# Redesigning a nanobody against a CENP-V/GFA domain-containing protein

The target is a CENP-V/GFA domain-containing protein from Sphingomonadales.

Target sequence: MGLTGGCLCGNIRYELTTDPLMCVTCHCKNCQRQAGSALSIIVGVPEGSVTVEGEVKTYNDKGDSGATVRRQFCGDCGSPVFTLVEHPPGVMFIKAGTLDDTSSLKPAFHCYTKSKQDWVELGDIPGFETVPDAL

Starting nanobody, numbered sequentially rather than by an antibody scheme: QVQLQESGGGLVQPGGSLRLSCAASGRDDILLISSWFRQAPGKEREFVATASWNYDSTFYADSVQGRFTVSRDNAKNTVYLQMNSLKPEDTAVYYCAIFAVSYKRGFRWYWGQGTQVTVSS

Folding the sequences together gives this model.
Amino acid sequence: MGLTGGCLCGNIRYELTTDPLMCVTCHCKNCQRQAGSALSIIVGVPEGSVTVEGEVKTYNDKGDSGATVRRQFCGDCGSPVFTLVEHPPGVMFIKAGTLDDTSSLKPAFHCYTKSKQDWVELGDIPGFETVPDAL
Amino acid sequence: QVQLQESGGGLVQPGGSLRLSCAASGRDDILLISSWFRQAPGKEREFVATASWNYDSTFYADSVQGRFTVSRDNAKNTVYLQMNSLKPEDTAVYYCAIFAVSYKRGFRWYWGQGTQVTVSS
Repeated sequence: MGLTGGCLCGNIRYELTTDPLMCVTCHCKNCQRQAGSALSIIVGVPEGSVTVEGEVKTYNDKGDSGATVRRQFCGDCGSPVFTLVEHPPGVMFIKAGTLDDTSSLKPAFHCYTKSKQDWVELGDIPGFETVPDAL
Repeated sequence: QVQLQESGGGLVQPGGSLRLSCAASGRDDILLISSWFRQAPGKEREFVATASWNYDSTFYADSVQGRFTVSRDNAKNTVYLQMNSLKPEDTAVYYCAIFAVSYKRGFRWYWGQGTQVTVSS
């Protein structure tokens, strides 16, 4: 029933007790760097819906608005796994690439297309040029 | 921008039911997540329930699981909270909150003004 995932080396494993609340992409340069990819894909879930085994490391960062962003990753293999924000309360974000099965994911929109790599095709999914504090 | 109008609060006896509504208006935003929060006198605001606007996902606080149901009517841009088996400890002002995104405003939470629910004999 619940979706599962983890880091590359397997030291971090997690399970969701519910389906995702949202799925979006971010094309900003910070997301490109943090994900090591042309874009980041994030899945929003209720904070209480995630059971985690293993130890995460946290990088304390700030978004463009100055809001605190806590980027959690595996200290052994480097996989980024979670992003926690102080606002809004009760929602956390999972890096979609760490899910075991991503076949049902459909992003609702693209964020920060101002920085999108030219060769990435958006299709019919709507995009926003700049959306501050995109995760 | 999104504007929220809550309704459906009131006075009810323990064991009774109420249905709260939260109607969202405003056409520039894509609505993503709708949530209900409540605040009892002298206490901090606490999470009650959430629903995805575009998926079938819902999630509930432990204190209301099995008694409250969140639903939505996308044609009316309205989210509902059905509250059954009400207890005195459910007495609070209930707030609707919607997480949305727009070209002009980015990601934002919009909050309603609240509706009072009182459970007493």

All structures and outcomes here are computed predictions, and none has been measured experimentally.

## Step 1: Y55H

Would you estimate that Y55H improves, impairs or maintains binding?

Prediction: It likely impairs binding. Tyr55, in the binder's CDR2, rests against the target's Leu21 and Met22 and hydrogen-bonds to the backbone of its Lys106. With histidine, no reliable binding pose emerges. The shorter, more polar ring probably cannot both cover that hydrophobic surface and reach the backbone. The starting design remains the incumbent, the best so far.

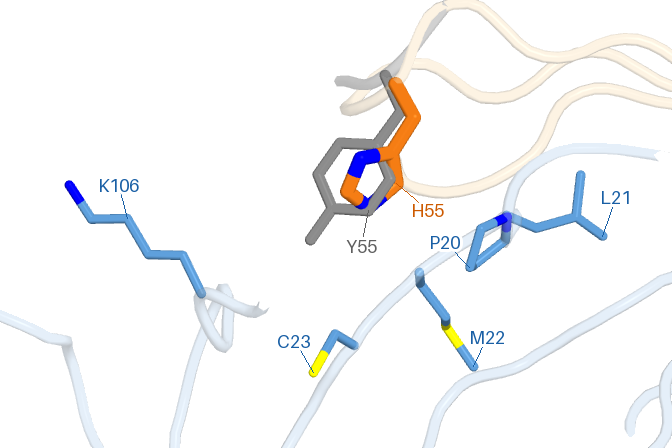
Y55H near target Leu21, Met22 and Lys106, with the old side chain gray, the new one orange and target residues blue. These views use one predicted model apiece and draw its polar contacts as dashes; the discussion ignores those that don't recur across predictions.

## Step 2: S102D

Is S102D worth synthesizing if the goal is tighter binding?

Prediction: Probably not, as binding looks unchanged. Ser102 in CDR3 only grazes the target's Phe128, and aspartate makes no lasting contact. The added charge apparently has little to help or hinder, and serine stays.

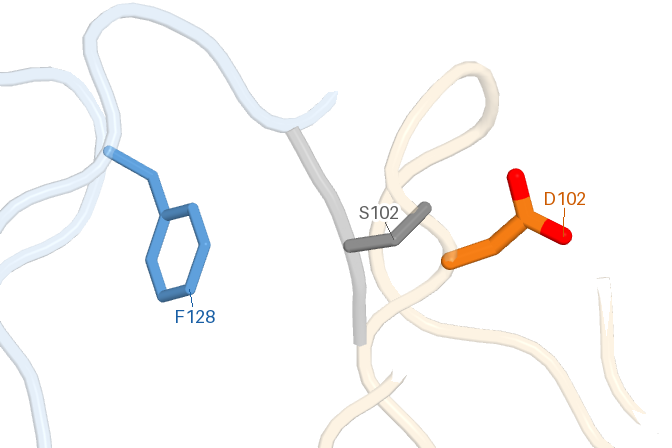
S102D beside target Phe128.

## Step 3: Y55F and F99D

Does the nanobody bind better with Y55F and F99D together?

Prediction: No, worse. Phenylalanine at 55 lacks the hydroxyl that can bond to the target's backbone. Aspartate at 99 puts a charge where a CDR3 ring lay against the target's nonpolar Met22 and Pro88. The complex cannot be placed with confidence, and either substitution could be responsible. Both are dropped.

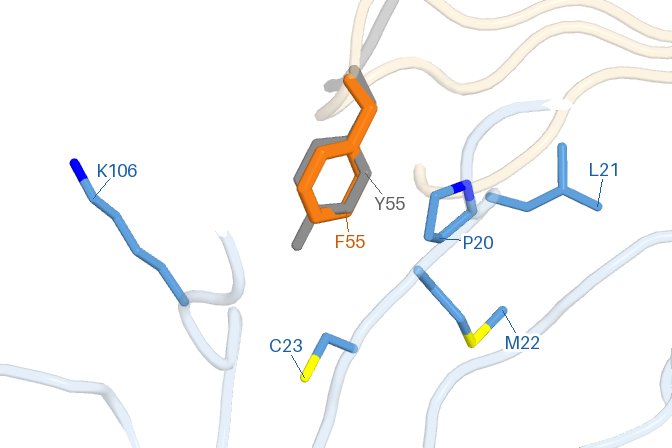
Y55F near target Leu21, Met22 and Lys106.

## Step 4: T50V

Is the T50V variant predicted to bind more strongly?

Prediction: No, it appears comparable. Threonine and valine have nearly the same shape, and both touch the target's Leu21 from CDR2. Shape seems to matter more here than the hydroxyl. The incumbent keeps Thr50.

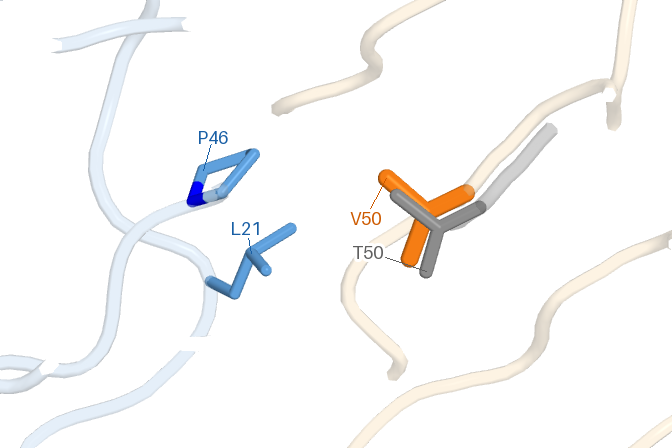
T50V with target Leu21 and Pro46.

## Step 5: N54L

Should we expect N54L to improve, impair or maintain binding?

Prediction: It likely improves binding. Asn54 in CDR2 has no steady partner, whereas leucine reaches the target's Met22. Methionine's flexible, nonpolar side chain suits a leucine neighbor, so the gain plausibly comes from burying more hydrophobic surface. This variant becomes the incumbent.

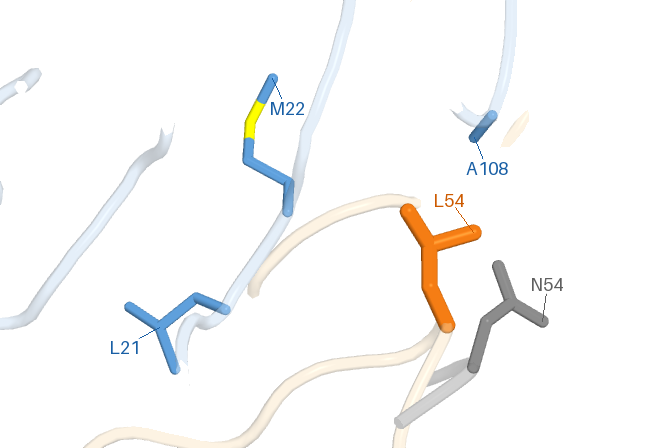
N54L with target Leu21, Met22 and Ala108.

## Step 6: L32Y and S52T

For tighter binding, is a variant with L32Y and S52T worth making?

Prediction: No, it probably binds far worse. Leu32 in CDR1 contacts the target's Met22 and Phe109, while Ser52 in CDR2 sits against the target's Leu21 and hydrogen-bonds to its backbone. The variant yields no trustworthy pose. Both substitutions add bulk and may crowd the interface, but their effects cannot be separated. Neither is kept.

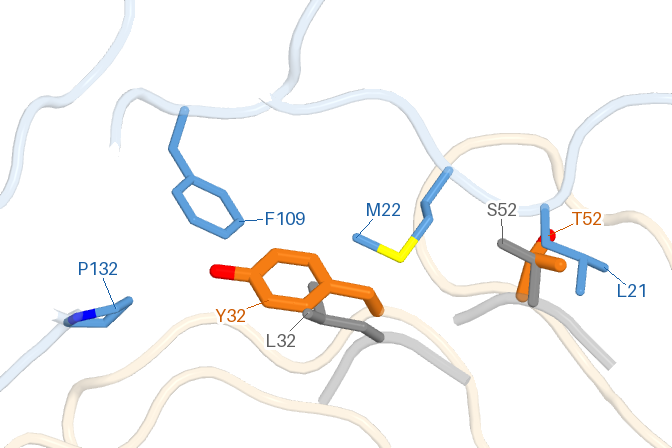
L32Y and S52T with target Leu21, Met22, Phe109 and Pro132.

## Step 7: I33Y

Does the nanobody bind better with I33Y?

Prediction: No, worse. Ile33 in CDR1 nestles against the target's Leu21, Met22 and Val91. Tyrosine trades Met22 for Pro88, and the binder's Phe99 also gains contact with that proline. However, binder residues Ile30, Trp109 and Trp111 lose touch with target Phe128, Val91 and Pro88, respectively. The large ring seems to disturb the surrounding fit, and Ile33 stays.

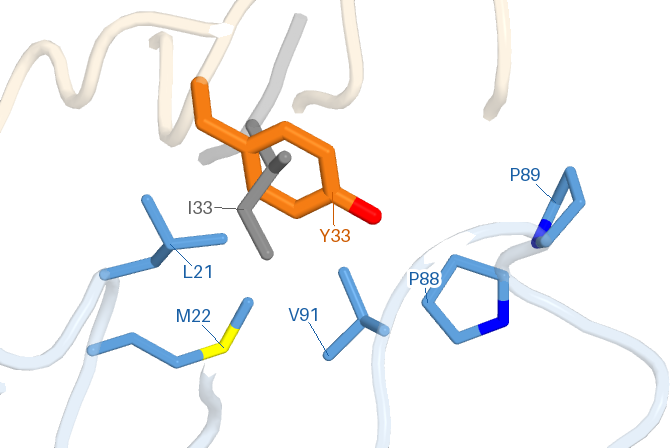
I33Y among target Leu21, Met22, Pro88 and Val91.

## Step 8: W109D

Is the W109D variant predicted to bind more strongly?

Prediction: Yes, it appears to bind far more strongly. The binder's Trp109, in CDR3, leans on the target's His87, Pro88 and Val91. Aspartate touches only His87, but forms a hydrogen bond with it. The binder's Phe99 gains contact with target Pro88, while its Ile30, Leu32 and Trp111 each give up some packing.

A carboxylate is a natural partner for histidine, though removing the bulky indole may also let this target loop fit more comfortably. The variant becomes the incumbent.

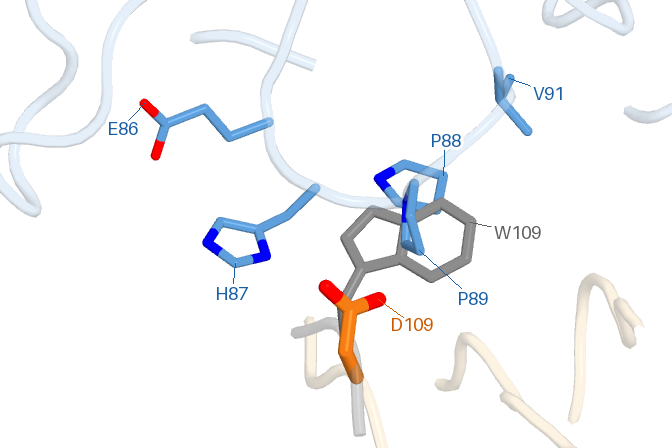
W109D beside target His87, Pro88 and Val91.

## Step 9: S52V

Would you estimate that S52V improves, impairs or maintains binding?

Prediction: It likely impairs binding severely. Valine has no hydroxyl to continue Ser52's hydrogen bond to the backbone of target Leu21, and no dependable pose is found. It is also branched, like the threonine in step 6, which suggests a tight space suited to a small hydrogen-bond donor. Serine stays.

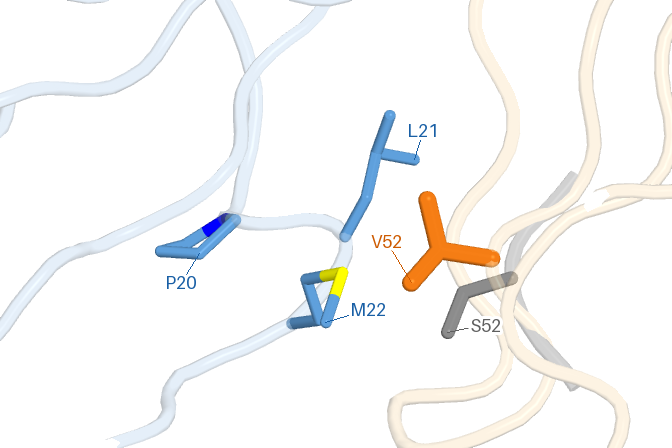
S52V laid onto the earlier design's pose, near target Pro20, Leu21 and Met22.

## Step 10: Y103R

Is Y103R worth synthesizing in pursuit of tighter binding?

Prediction: Probably not, as binding looks much the same. Tyr103 in CDR3 lies against the target's Phe128, and arginine, which also pairs well with aromatic rings, keeps that contact. The binder's Phe107 loses target Pro132 at no evident cost. The incumbent stands.

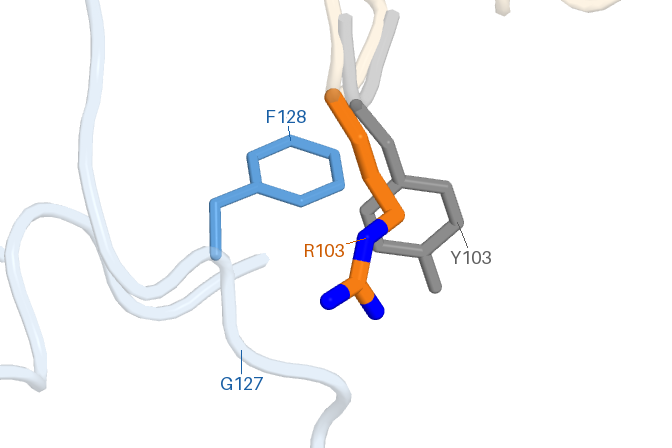
Y103R with target Gly127 and Phe128.

## Step 11: S102L and F107Y

Does the nanobody bind better with S102L and F107Y?

Prediction: No, far worse. Leu102 finds no stable contact. Phe107, also in CDR3, occupies a hydrophobic patch formed by the target's Phe109, Cys111, Pro132 and Leu135. Tyrosine there loses Cys111 and Leu135 and picks up Val131. The binder's Tyr103 leaves target Phe128, although its Tyr55 gains a hydrogen bond to the backbone of target Cys23.

A hydroxyl may fit poorly in this nonpolar patch, but Leu102 could also alter the loop. Both substitutions are dropped.

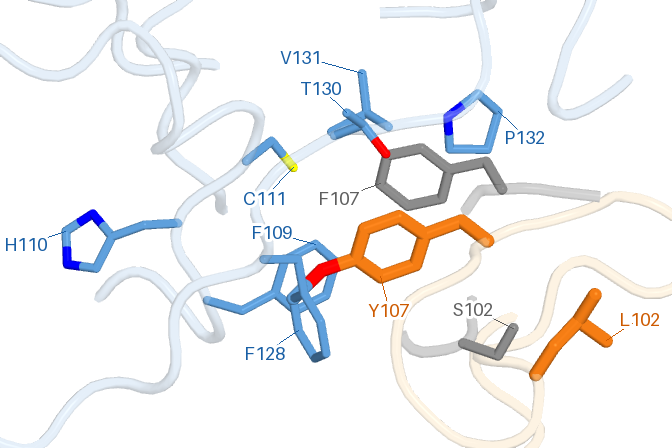
F107Y and S102L with target Phe109, Cys111, Phe128, Val131 and Pro132.

## Step 12: I33A

Is the I33A variant predicted to bind more strongly?

Prediction: No, it appears to bind more weakly. Alanine merely brushes the target's Leu21 and Met22 and no longer reaches Val91. New contacts from binder Leu32 to target Met22, and from binder Asp109 to target Pro88, do not appear to compensate. With tyrosine seemingly too large and alanine too small, isoleucine stays.

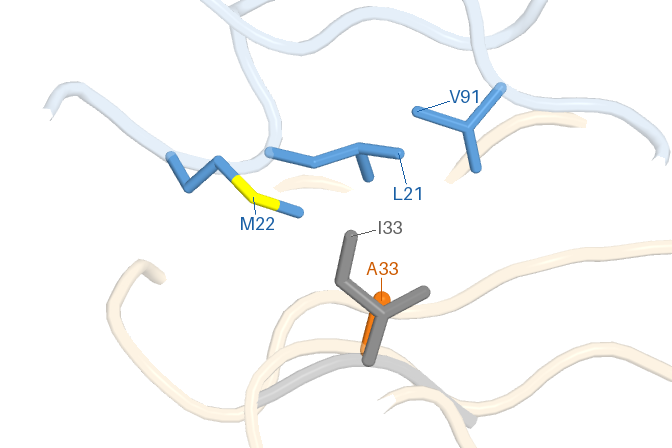
I33A with target Leu21, Met22 and Val91.

## Step 13: F59W

Should F59W improve, impair or maintain binding?

Prediction: It likely impairs binding. Phe59 in CDR2 covers the target's Thr18 and Pro46, along with Gly48 and Ser49 in a short helix. Tryptophan touches the same residues, so the contacts do not explain the decline. Phe59 is retained.

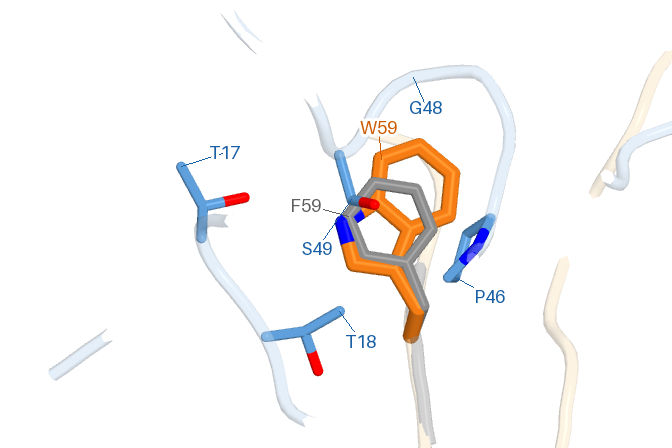
F59W against target Thr18, Pro46, Gly48 and Ser49.

## Step 14: D109Q

If tighter binding is the aim, is D109Q worth making?

Prediction: Probably not, as binding looks unchanged. Glutamine loses the hydrogen bond to the target's His87 but still touches it and reaches Pro89, while the binder's Phe99 also meets His87. Neither the charge nor that bond therefore seems essential, and much of the gain in step 8 may come from removing tryptophan. Asp109 stays.

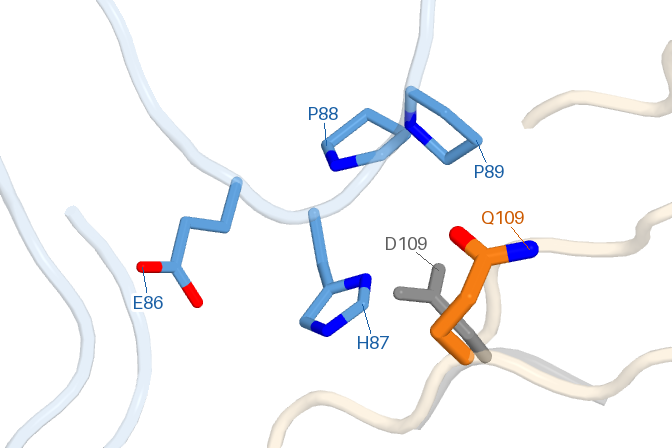
D109Q beside target His87, Pro88 and Pro89.

## Step 15: Y103H

Does the nanobody bind better with Y103H?

Prediction: No, about the same. Histidine maintains contact with the target's Phe128, as tyrosine and arginine do. This position seems to tolerate quite different chemistry, and the incumbent is unchanged.

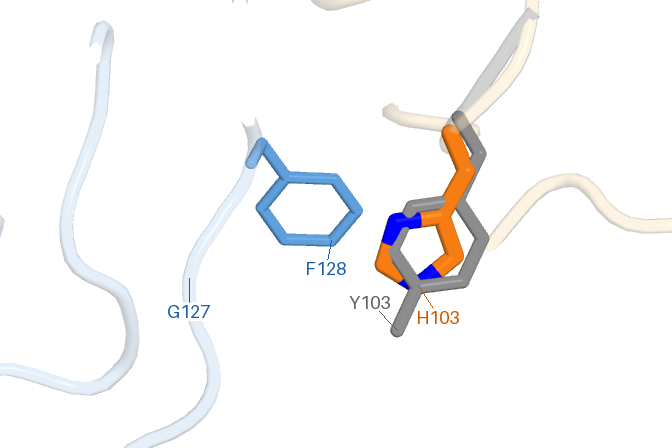
Y103H with target Gly127 and Phe128.

## Step 16: D29E and Y103S

Is the variant with D29E and Y103S predicted to bind more strongly?

Prediction: Yes, it appears to bind more strongly. Neither aspartate nor glutamate at CDR1 position 29 holds a steady contact. Ser103 gives up the target's Phe128 and only skims Val131, Pro132 and Asp133. Meanwhile, the binder's Ile30 gains target Pro132, Asp133 and Ala134, although its Val101 loses target Phe109 and its Phe107 loses Pro132.

A smaller residue at 103 may let the target's C-terminal stretch settle against CDR1, but neither substitution is tested alone. Both enter the new incumbent.

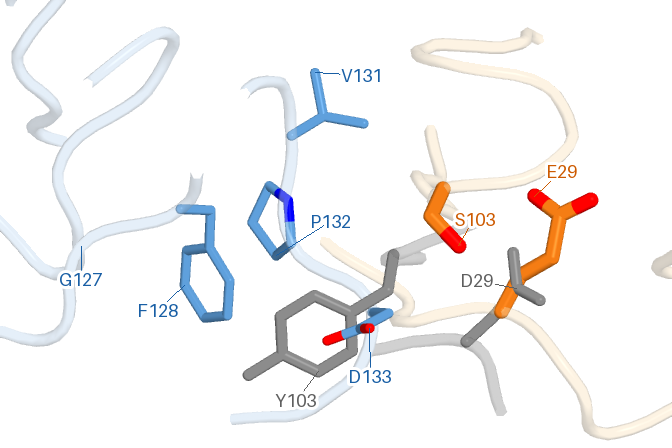
Y103S and D29E with target Phe128, Val131, Pro132 and Asp133.

## Step 17: Y55L and G106M

Would you estimate that Y55L with G106M improves, impairs or maintains binding?

Prediction: The pair likely impairs binding severely. Leu55 keeps the target's Leu21 and Met22 and adds Pro20, but cannot form tyrosine's hydrogen bonds to the backbones of target Cys23 and Lys106. The binder's Ser57 and Phe59 also lose target Asp19 and Gly48, respectively. In CDR3, Gly106 just grazes target Val131, and methionine finds no steady partner.

The missing hydrogen bonds fit the earlier results at 55, though replacing a flexible glycine could also strain CDR3. Neither substitution is kept.

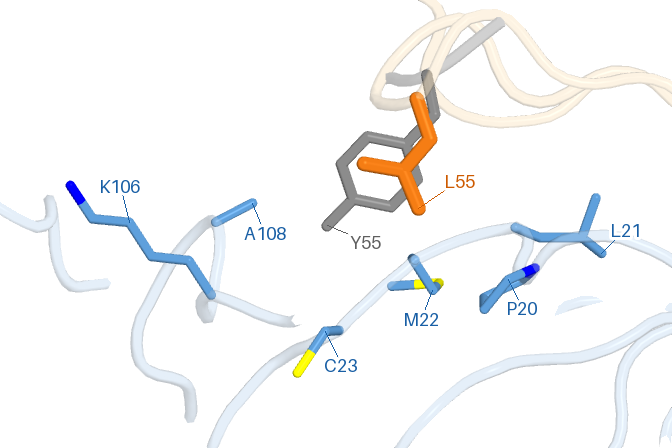
Y55L near target Leu21, Met22, Cys23 and Lys106.

## What this target wants from a binder

The best design is the incumbent from step 16. It carries D29E, N54L, Y103S and W109D, has a confidently modelled interface, and is predicted to bind far better than the starting nanobody.

Final sequence: QVQLQESGGGLVQPGGSLRLSCAASGRDEILLISSWFRQAPGKEREFVATASWLYDSTFYADSVQGRFTVSRDNAKNTVYLQMNSLKPEDTAVYYCAIFAVSSKRGFRDYWGQGTQVTVSS

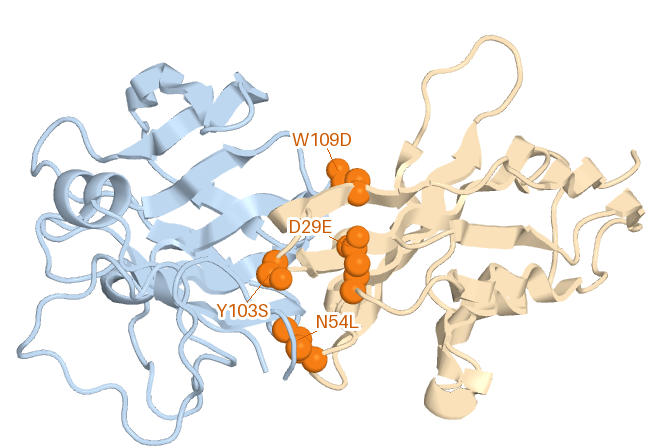
The final complex, with the target pale blue, the binder pale orange and side chains that differ from the start shown as orange spheres.

The predictions favor hydrophobic cover for the target's Leu21 and Met22, anchored by hydrogen bonds to the nearby backbone. On the binder, that means a mid-sized aliphatic residue at 33, leucine at 54, a small serine at 52 and tyrosine at 55, which supplies both a ring and a hydroxyl. Phenylalanine is preferred to tryptophan at 59.

Beside the target's His87 and Pro88, the predictions favor a smaller polar residue, aspartate or glutamine, in place of tryptophan at binder position 109. The binder's Phe99 and Phe107 lie on nonpolar surfaces and seem worth keeping, although each is changed only as part of a pair. Its Ile30 meets the target's C-terminal stretch, an arrangement seen with Glu29 and Ser103 together.

The changes to avoid, on these predictions, are branching at binder position 52, loss of the tyrosine at 55, a much larger or smaller residue at 33, and a return to tryptophan at 109.